Reading a designed interface on a DsrE-like protein, mutation by mutation

What does the binder cover on its target? The target is a DsrE-like protein from Zymobacter, and the sequence shown may be only one domain of it. The covered surface combines the edge of a strand, parts of several helices and nearby loops. Much of it is hydrophobic, with polar and charged residues around it. The binder is a minibinder of 73 residues.

Target sequence: MAATSLLITLNHAPHGSAWAREGLEVALVAASLDQSVTLLLAGDGVFVALRGQEAGPLGQKGTLRMLEGLEMYDIGPIQVDKASLKARGLSSDHLIEGCVMCDARALLSRHANILVF

Starting binder sequence: NFPRPPRVTVPLPGFPPVPITIYSPSDLDRLEREVLREVREYRFLSERERERALDAARDIFDFLIYALGDENQ

This is the structural model for those sequences.
Amino acid sequence: MAATSLLITLNHAPHGSAWAREGLEVALVAASLDQSVTLLLAGDGVFVALRGQEAGPLGQKGTLRMLEGLEMYDIGPIQVDKASLKARGLSSDHLIEGCVMCDARALLSRHANILVF
Amino acid sequence: NFPRPPRVTVPLPGFPPVPITIYSPSDLDRLEREVLREVREYRFLSERERERALDAARDIFDFLIYALGDENQ
């Protein structure tokens, strides 16, 4: 079961690049095709789920709206690597609703199909 | 060796996505060196694009070493 599930990892912040959006687009497409998808935020990717991200030239309002859209496909709670949050001085209180803290090391060991953005 | 070797796709800015299969944690250093070499030698990148792709590759492999390395599992 876990071996057929797709793990999509966002490893880059929403600002300064489109990589977080590309990962979310792939997750949306895969989920729309009934692929089992798990979304992991790790490294700088944890910034994708920060509360209070505002619209603007440097903001990534679109990525937050895409996260909201993913809830409609029942992909489960967004997995956020606890060590990555701690390294950046963040806690779950800084994140939007729908996130759970995880150990990315344990999560990757359970998936055979991984995309890293 | 992993009982189910993870298949990881590494998308890089301006560079074709790189699929890798990781048979054991000891492959990670070699795979990183190979991907970095491919990016350095890819003729269709500007200097700025190459820097971004190298930085992205290093960031991704740092994460893979963290998540799949010998001290994890």

How does the starting binder sit there? In the model, its first strand runs along the target's strand: binder R7 and T9 share backbone H-bonds with target A112, I114 and V116. Binder P11 and P13 lie against target W19. The binder's second helix places F63 among target T9, N11, A42, A104 and L108, while Y66 meets target D81 and R105.

How far can the answers be trusted? The structures and the outcomes are both computed, not measured, and real binding may differ. Each mutant is compared with the template, meaning the best design so far, and replaces it only if it is superior by the score.

What happens with three mutations at once: R to H at position 7, T to S at position 9 and F to E at position 63?

Prediction: this mutant is far inferior by the score. In the template, R7 and T9 pair with the target's strand, and F63 fills a largely hydrophobic pocket. In the mutant, none of the three new side chains is placed reliably, so their contacts can't be read. A negative charge at position 63 probably suits that pocket poorly, but the three effects can't be separated.

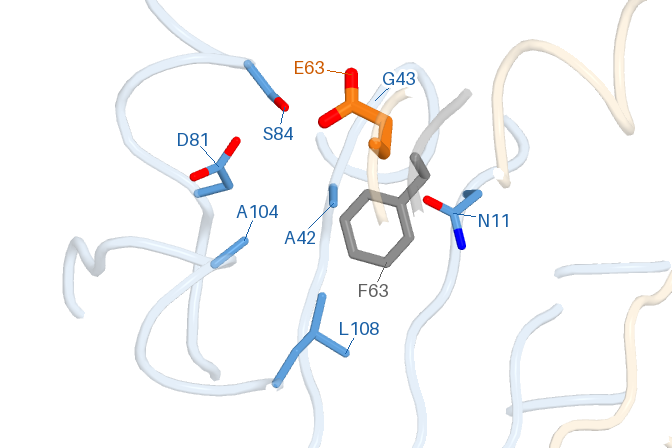
The F63E mutation, with the old side chain in gray, the new one in orange and target residues N11, A42, G43, D81, S84, A104 and L108 in blue. The close-ups each come from a single predicted structure, whose polar contacts are dashed; the discussion ignores those that don't recur across predictions.

What happens with P to K at position 6 and R to L at position 7, both on the binder's first strand?

Prediction: the mutant is superior by the score, so K6 and L7 enter the template. P6 makes only slight contact with the target, whereas the K6 side chain H-bonds to the backbone of target L108, S109 and H111. L7 keeps the backbone H-bonds with A112 and I114 but gives up R7's bond to N113. The likely gain is lysine's long, polar side chain, which proline lacks, though the mutations are not tested apart.

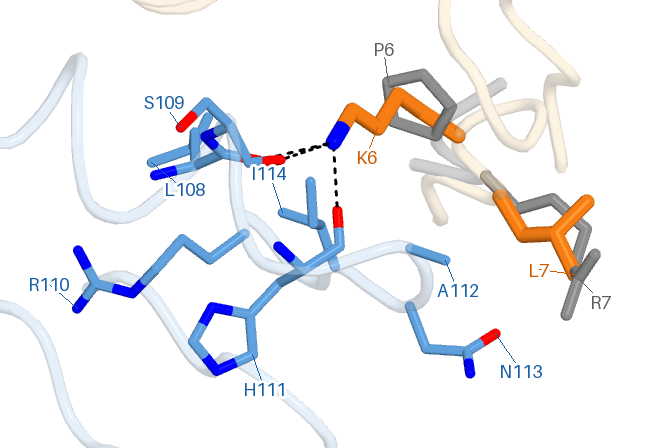
The P6K and R7L mutations beside target residues L108, S109, R110, H111, A112, N113 and I114.

How does the template respond to P to F at position 11, A to S at position 56 and Y to R at position 66?

Prediction: it is far superior by the score, and F11, S56 and R66 join the template. P11 touches target V116 and F117; F11 touches those and also W19 and L115, and adds backbone H-bonding with V116. On the helix, R66 replaces tyrosine's H-bond to target D81 with a salt bridge, while S56 loses alanine's contact with W19. A large aromatic ring and a well-matched charge plausibly both help, but their shares are unknown.

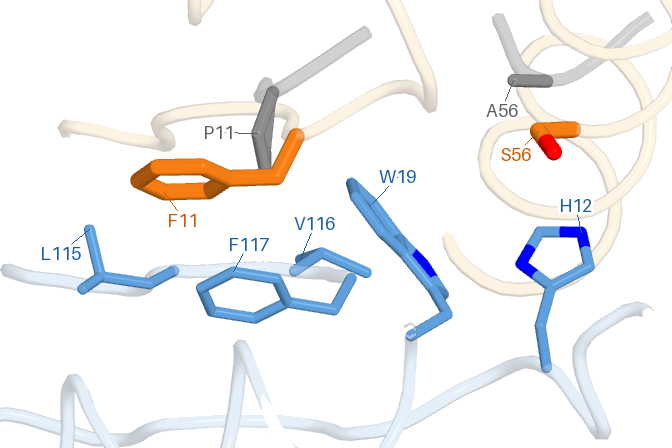
The P11F and A56S mutations beside target residues H12, W19, L115, V116 and F117.

What do L to I at position 12, in a loop, and D to N at position 55, on the second helix, do?

Prediction: the mutant is level with the template by the score, and the template stays. Both original residues lie at the margin, L12 grazing target W19 and D55 grazing H12. I12 still grazes W19, and N55 has no steady contact. With so little contact to lose, a small effect is unsurprising.

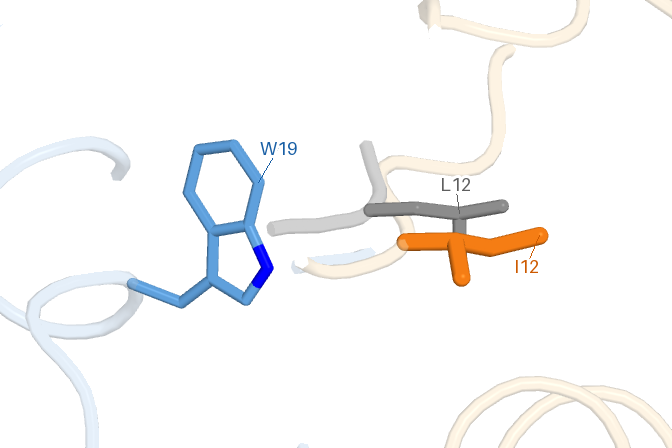
The L12I mutation beside target residue W19.

What follows from D to N at position 59, F to I at position 63 and R to H at position 66, all on the second helix?

Prediction: by the score, this mutant is far inferior. D59 H-bonds to target N11 and H12, but N59 only grazes N11. I63 keeps N11 and loses T9, A42, A104 and L108. H66 rests on R105 without the salt bridge to D81. Isoleucine is smaller than phenylalanine and has no ring, which may leave the pocket underfilled; the other two losses may matter as well.

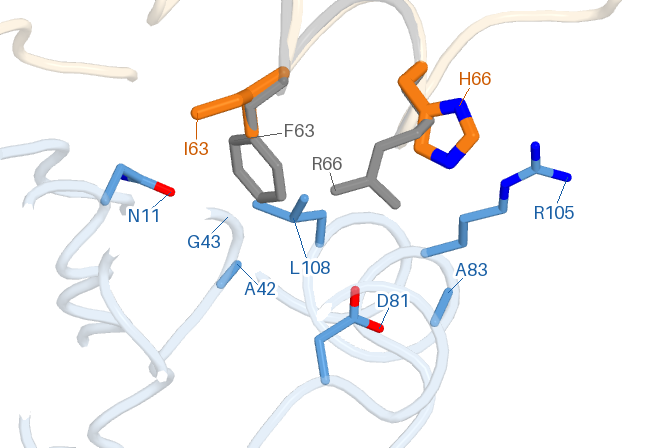
The F63I and R66H mutations beside target residues N11, A42, G43, D81, A83, R105 and L108.

What is the result of P to L at position 5, T to W at position 9 and F to H at position 63?

Prediction: the result is far inferior by the score. P5 has only a light touch on target A112, but T9 pairs with I114 and V116, and F63 fills its pocket. The mutant's side chains are not placed with confidence, so no new contacts can be described. Histidine is more polar than phenylalanine, a plausible drawback at position 63, and tryptophan's bulk at position 9 could also contribute.

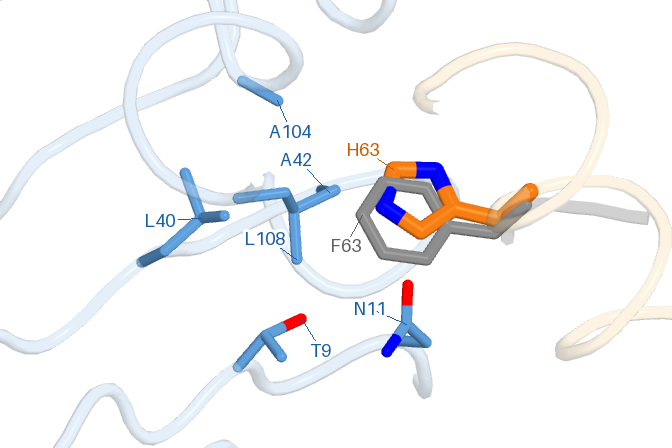
The F63H mutation beside target residues T9, N11, L40, A42, A104 and L108.

What do L to V at position 7 and P to F at position 13 change?

Prediction: the mutant is inferior by the score. V7 keeps both backbone H-bonds, with target A112 and I114. F13 only grazes W19, where P13 makes firm contact, and D59 no longer reaches H12. Reduced contact with W19 may play a part, but the contacts don't clearly explain the drop.

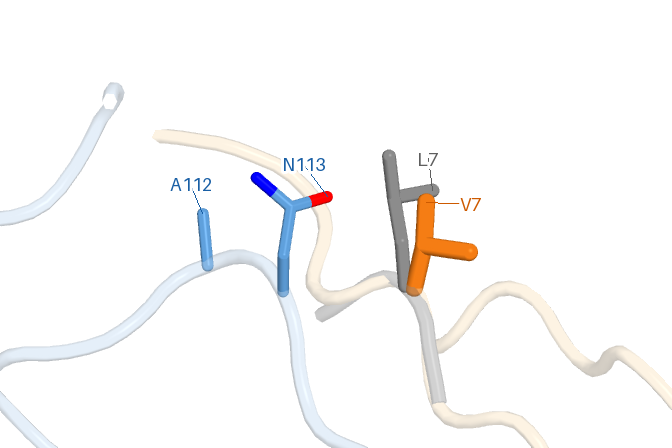
The L7V mutation beside target residues A112 and N113.

How does the design fare with L to Q at position 68 and D to S at position 70, near the end of the second helix?

Prediction: it is inferior by the score. L68 rests on target L108, and Q68 has no steady contact at all. D70 touches nothing steadily, and S70 merely brushes R105. The simplest inference is that a polar glutamine gives up a hydrophobic contact between two leucines.

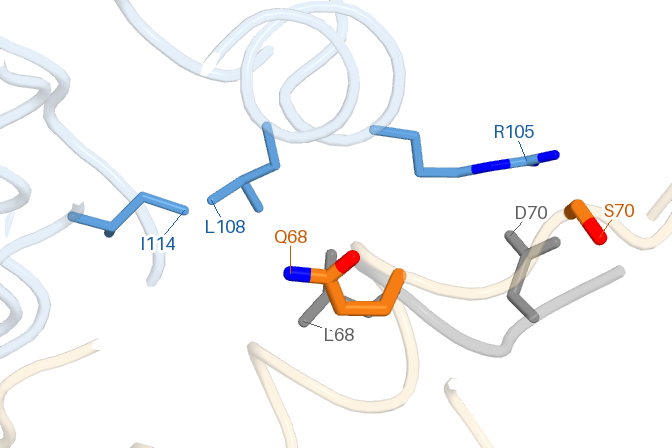
The L68Q and D70S mutations beside target residues R105, L108 and I114.

What happens with K to P at position 6, L to R at position 7 and F to P at position 11, which restore the starting residues on the first strand?

Prediction: the mutant is far inferior by the score. The template's K6 bonds to the target's backbone, L7 pairs with A112 and I114, and F11 covers W19, L115, V116 and F117. None of the restored residues is placed confidently here. Losing lysine's polar reach and phenylalanine's ring is a reasonable explanation, though not a proven one.

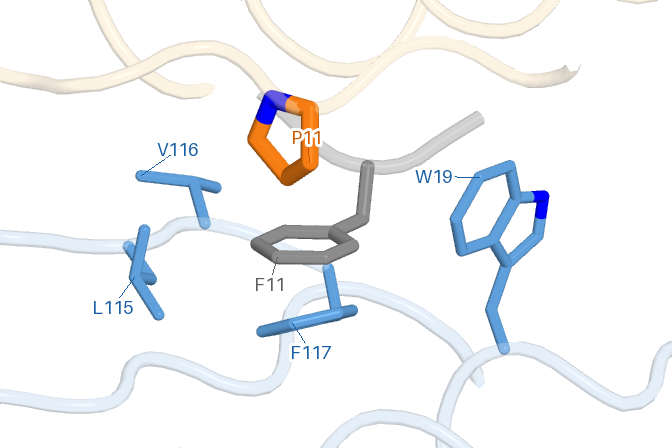
The F11P mutation beside target residues W19, L115, V116 and F117.

What is the effect of R to M at position 52 and A to V at position 67, both on the second helix?

Prediction: by the score, the mutant matches the template, which is kept. Position 52 has no steady target contact before or after. A67 grazes target R105 and L108, while V67 sits more firmly on both and on A104. The slightly larger side chain fits, yet the added contact brings no predicted gain.

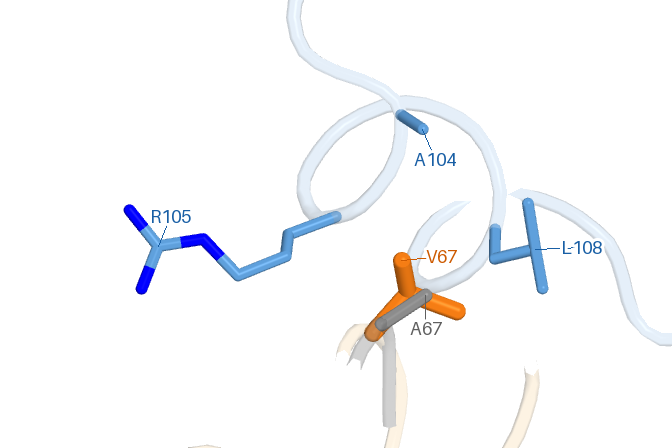
The A67V mutation beside target residues A104, R105 and L108.

What do F to T at position 11, P to D at position 13 and L to F at position 68 do together?

Prediction: they leave the mutant far inferior by the score. T11 keeps the backbone H-bonding with target V116 and its side chain adds another H-bond there, but it loses packing on L115 and V116. D13 only grazes W19, and F68 still rests on L108. Threonine is small and has no ring, so it probably covers this hydrophobic patch less well than phenylalanine.

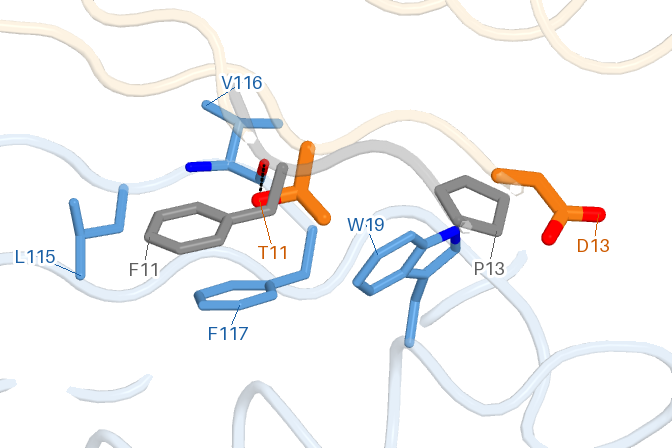
The F11T and P13D mutations beside target residues W19, L115, V116 and F117.

What follows from K to L at position 6, T to I at position 9 and A to V at position 67?

Prediction: the mutant is inferior by the score. L6 loses lysine's H-bonds and only skims target L108 and S109. I9 keeps threonine's contacts with I114, L115 and V116, while neighboring L7 loses its backbone H-bond with A112. Leucine can't form lysine's side-chain H-bonds, which is a likely part of the cost.

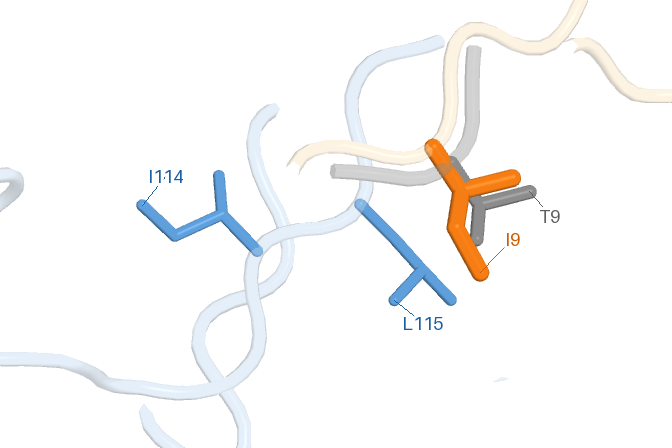
The T9I mutation beside target residues I114 and L115.

How does the template take P to D at position 13 and I to R at position 60?

Prediction: there is no real difference by the score, and the template stands. D13 has a weaker touch on target W19 than P13. R60 stays against V116 and F117 and gains an H-bond to H12. Arginine is long enough to combine packing with a polar contact, which may be why this swap is tolerated.

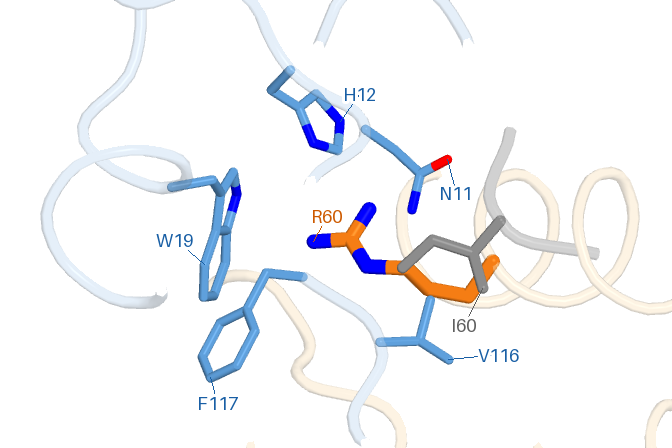
The I60R mutation beside target residues N11, H12, W19, V116 and F117.

What happens with K to D at position 6, L to I at position 7 and L to M at position 68?

Prediction: this mutant is far inferior by the score. D6 has no steady contact, so lysine's H-bonds to target L108, S109 and H111 are gone. I7 only skims A112 and I114, without the backbone pairing, and M68 holds L108 more loosely than leucine does. Aspartate is much shorter than lysine, a likely reason for the loss at position 6.

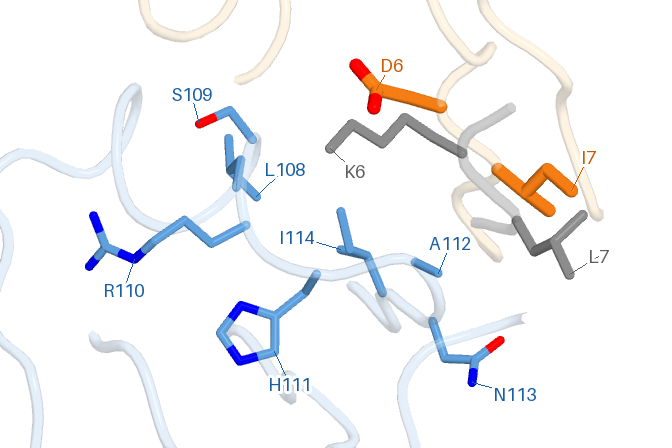
The K6D and L7I mutations beside target residues L108, S109, R110, H111, A112, N113 and I114.

What do V to I at position 8, S to A at position 56 and I to A at position 60 change?

Prediction: the mutant is on a par with the template by the score, so nothing is carried forward. I8 still rests on target I114. A56 brushes W19 instead of H12. A60 keeps only a faint touch on V116, though binder L64 now reaches that residue. Alanine's small size explains the lost contact at position 60, and the design appears to tolerate it.

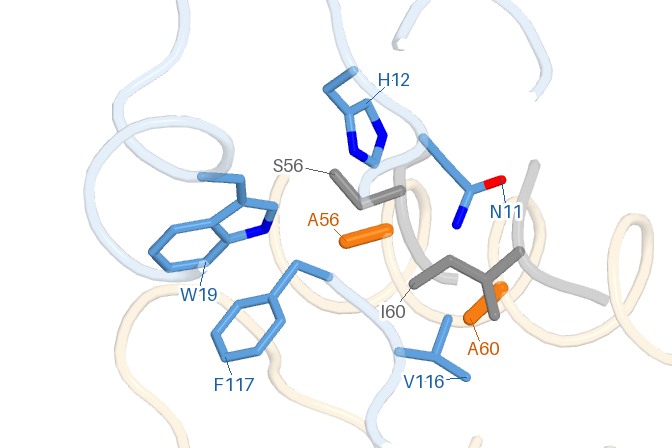
The I60A and S56A mutations beside target residues N11, H12, W19, V116 and F117.

What is the result of V to L at position 8 and F to Y at position 11?

Prediction: it is far inferior by the score. L8 keeps target I114 and adds V116. Y11 keeps L115, V116, F117 and the backbone H-bonding, but loses W19. Tyrosine's added hydroxyl may fit this hydrophobic patch poorly, yet the modest change in contacts doesn't account for so large a drop.

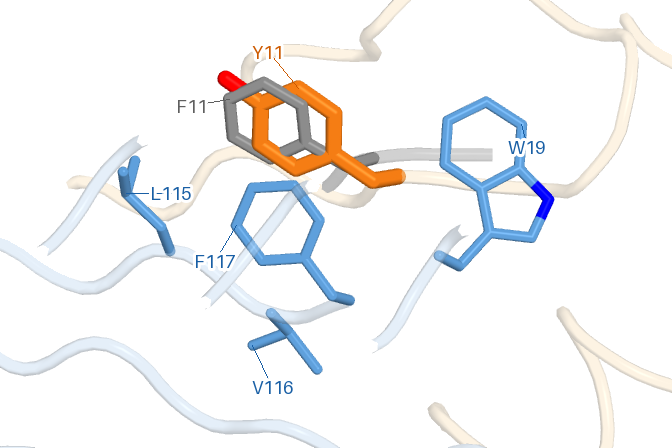
The F11Y mutation beside target residues W19, L115, V116 and F117.

How does the design respond to L to F at position 7, V to S at position 8 and L to Y at position 68?

Prediction: the response is far inferior by the score. The template's L7 pairs with target A112 and I114, V8 rests on I114 and L68 on L108. None of the three replacements has a reliable placement. Serine is smaller and more polar than valine, so it probably serves I114 less well, but the blame can't be divided.

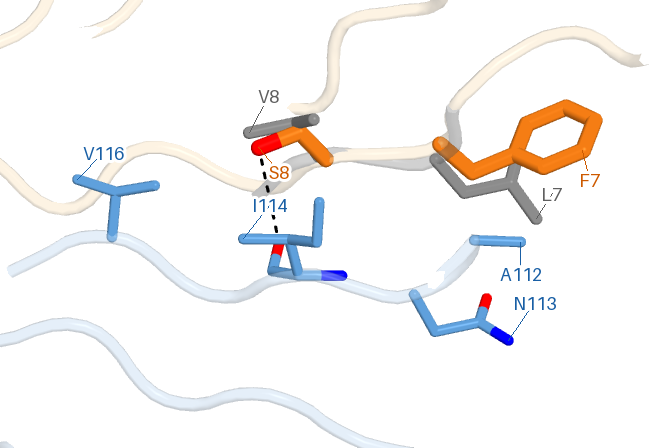
The L7F and V8S mutations beside target residues A112, N113, I114 and V116.

Which design is best overall? It is the template carrying K6, L7, F11, S56 and R66, which is far superior to the starting design by the score.

Final binder sequence: NFPRPKLVTVFLPGFPPVPITIYSPSDLDRLEREVLREVREYRFLSERERERALDSARDIFDFLIRALGDENQ

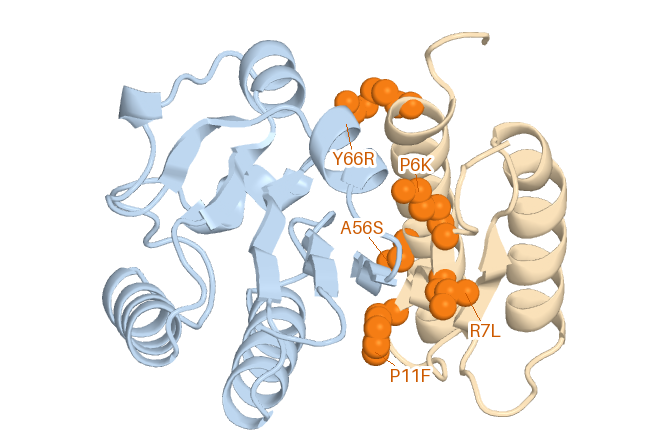
The whole final complex, with the target in pale blue, the binder in pale orange and the side chains that differ from the start as orange spheres.

What does this target want from a binder? The predictions favor a first strand that pairs with target A112, I114 and V116. Along it, position 6 favors lysine, whose side chain reaches the target's backbone; proline, leucine and aspartate all appear in inferior mutants. Position 7 favors leucine, and position 9 threonine, though their replacements are always tested in company. Position 11 favors phenylalanine against W19, L115, V116 and F117; proline, threonine and even tyrosine coincide with large drops.

On the second helix, F63 looks central: glutamate, isoleucine and histidine there all come with far inferior results. Leucine seems best at position 68, against L108, and arginine at position 66 suits the negative charge of D81. D59 may help through N11 and H12, but the evidence is thin.

Which positions are forgiving? Position 60 accepts arginine or alanine, and positions 12, 55 and 52 tolerate the changes tried. Isoleucine at position 8 and aspartate at position 13 each appear in a mutant that holds level. What the predictions advise against is putting charge or polarity into the F63 pocket, shrinking the ring at position 11, or trading away lysine at position 6. Because most mutations are tested together, these remain leanings, not rules.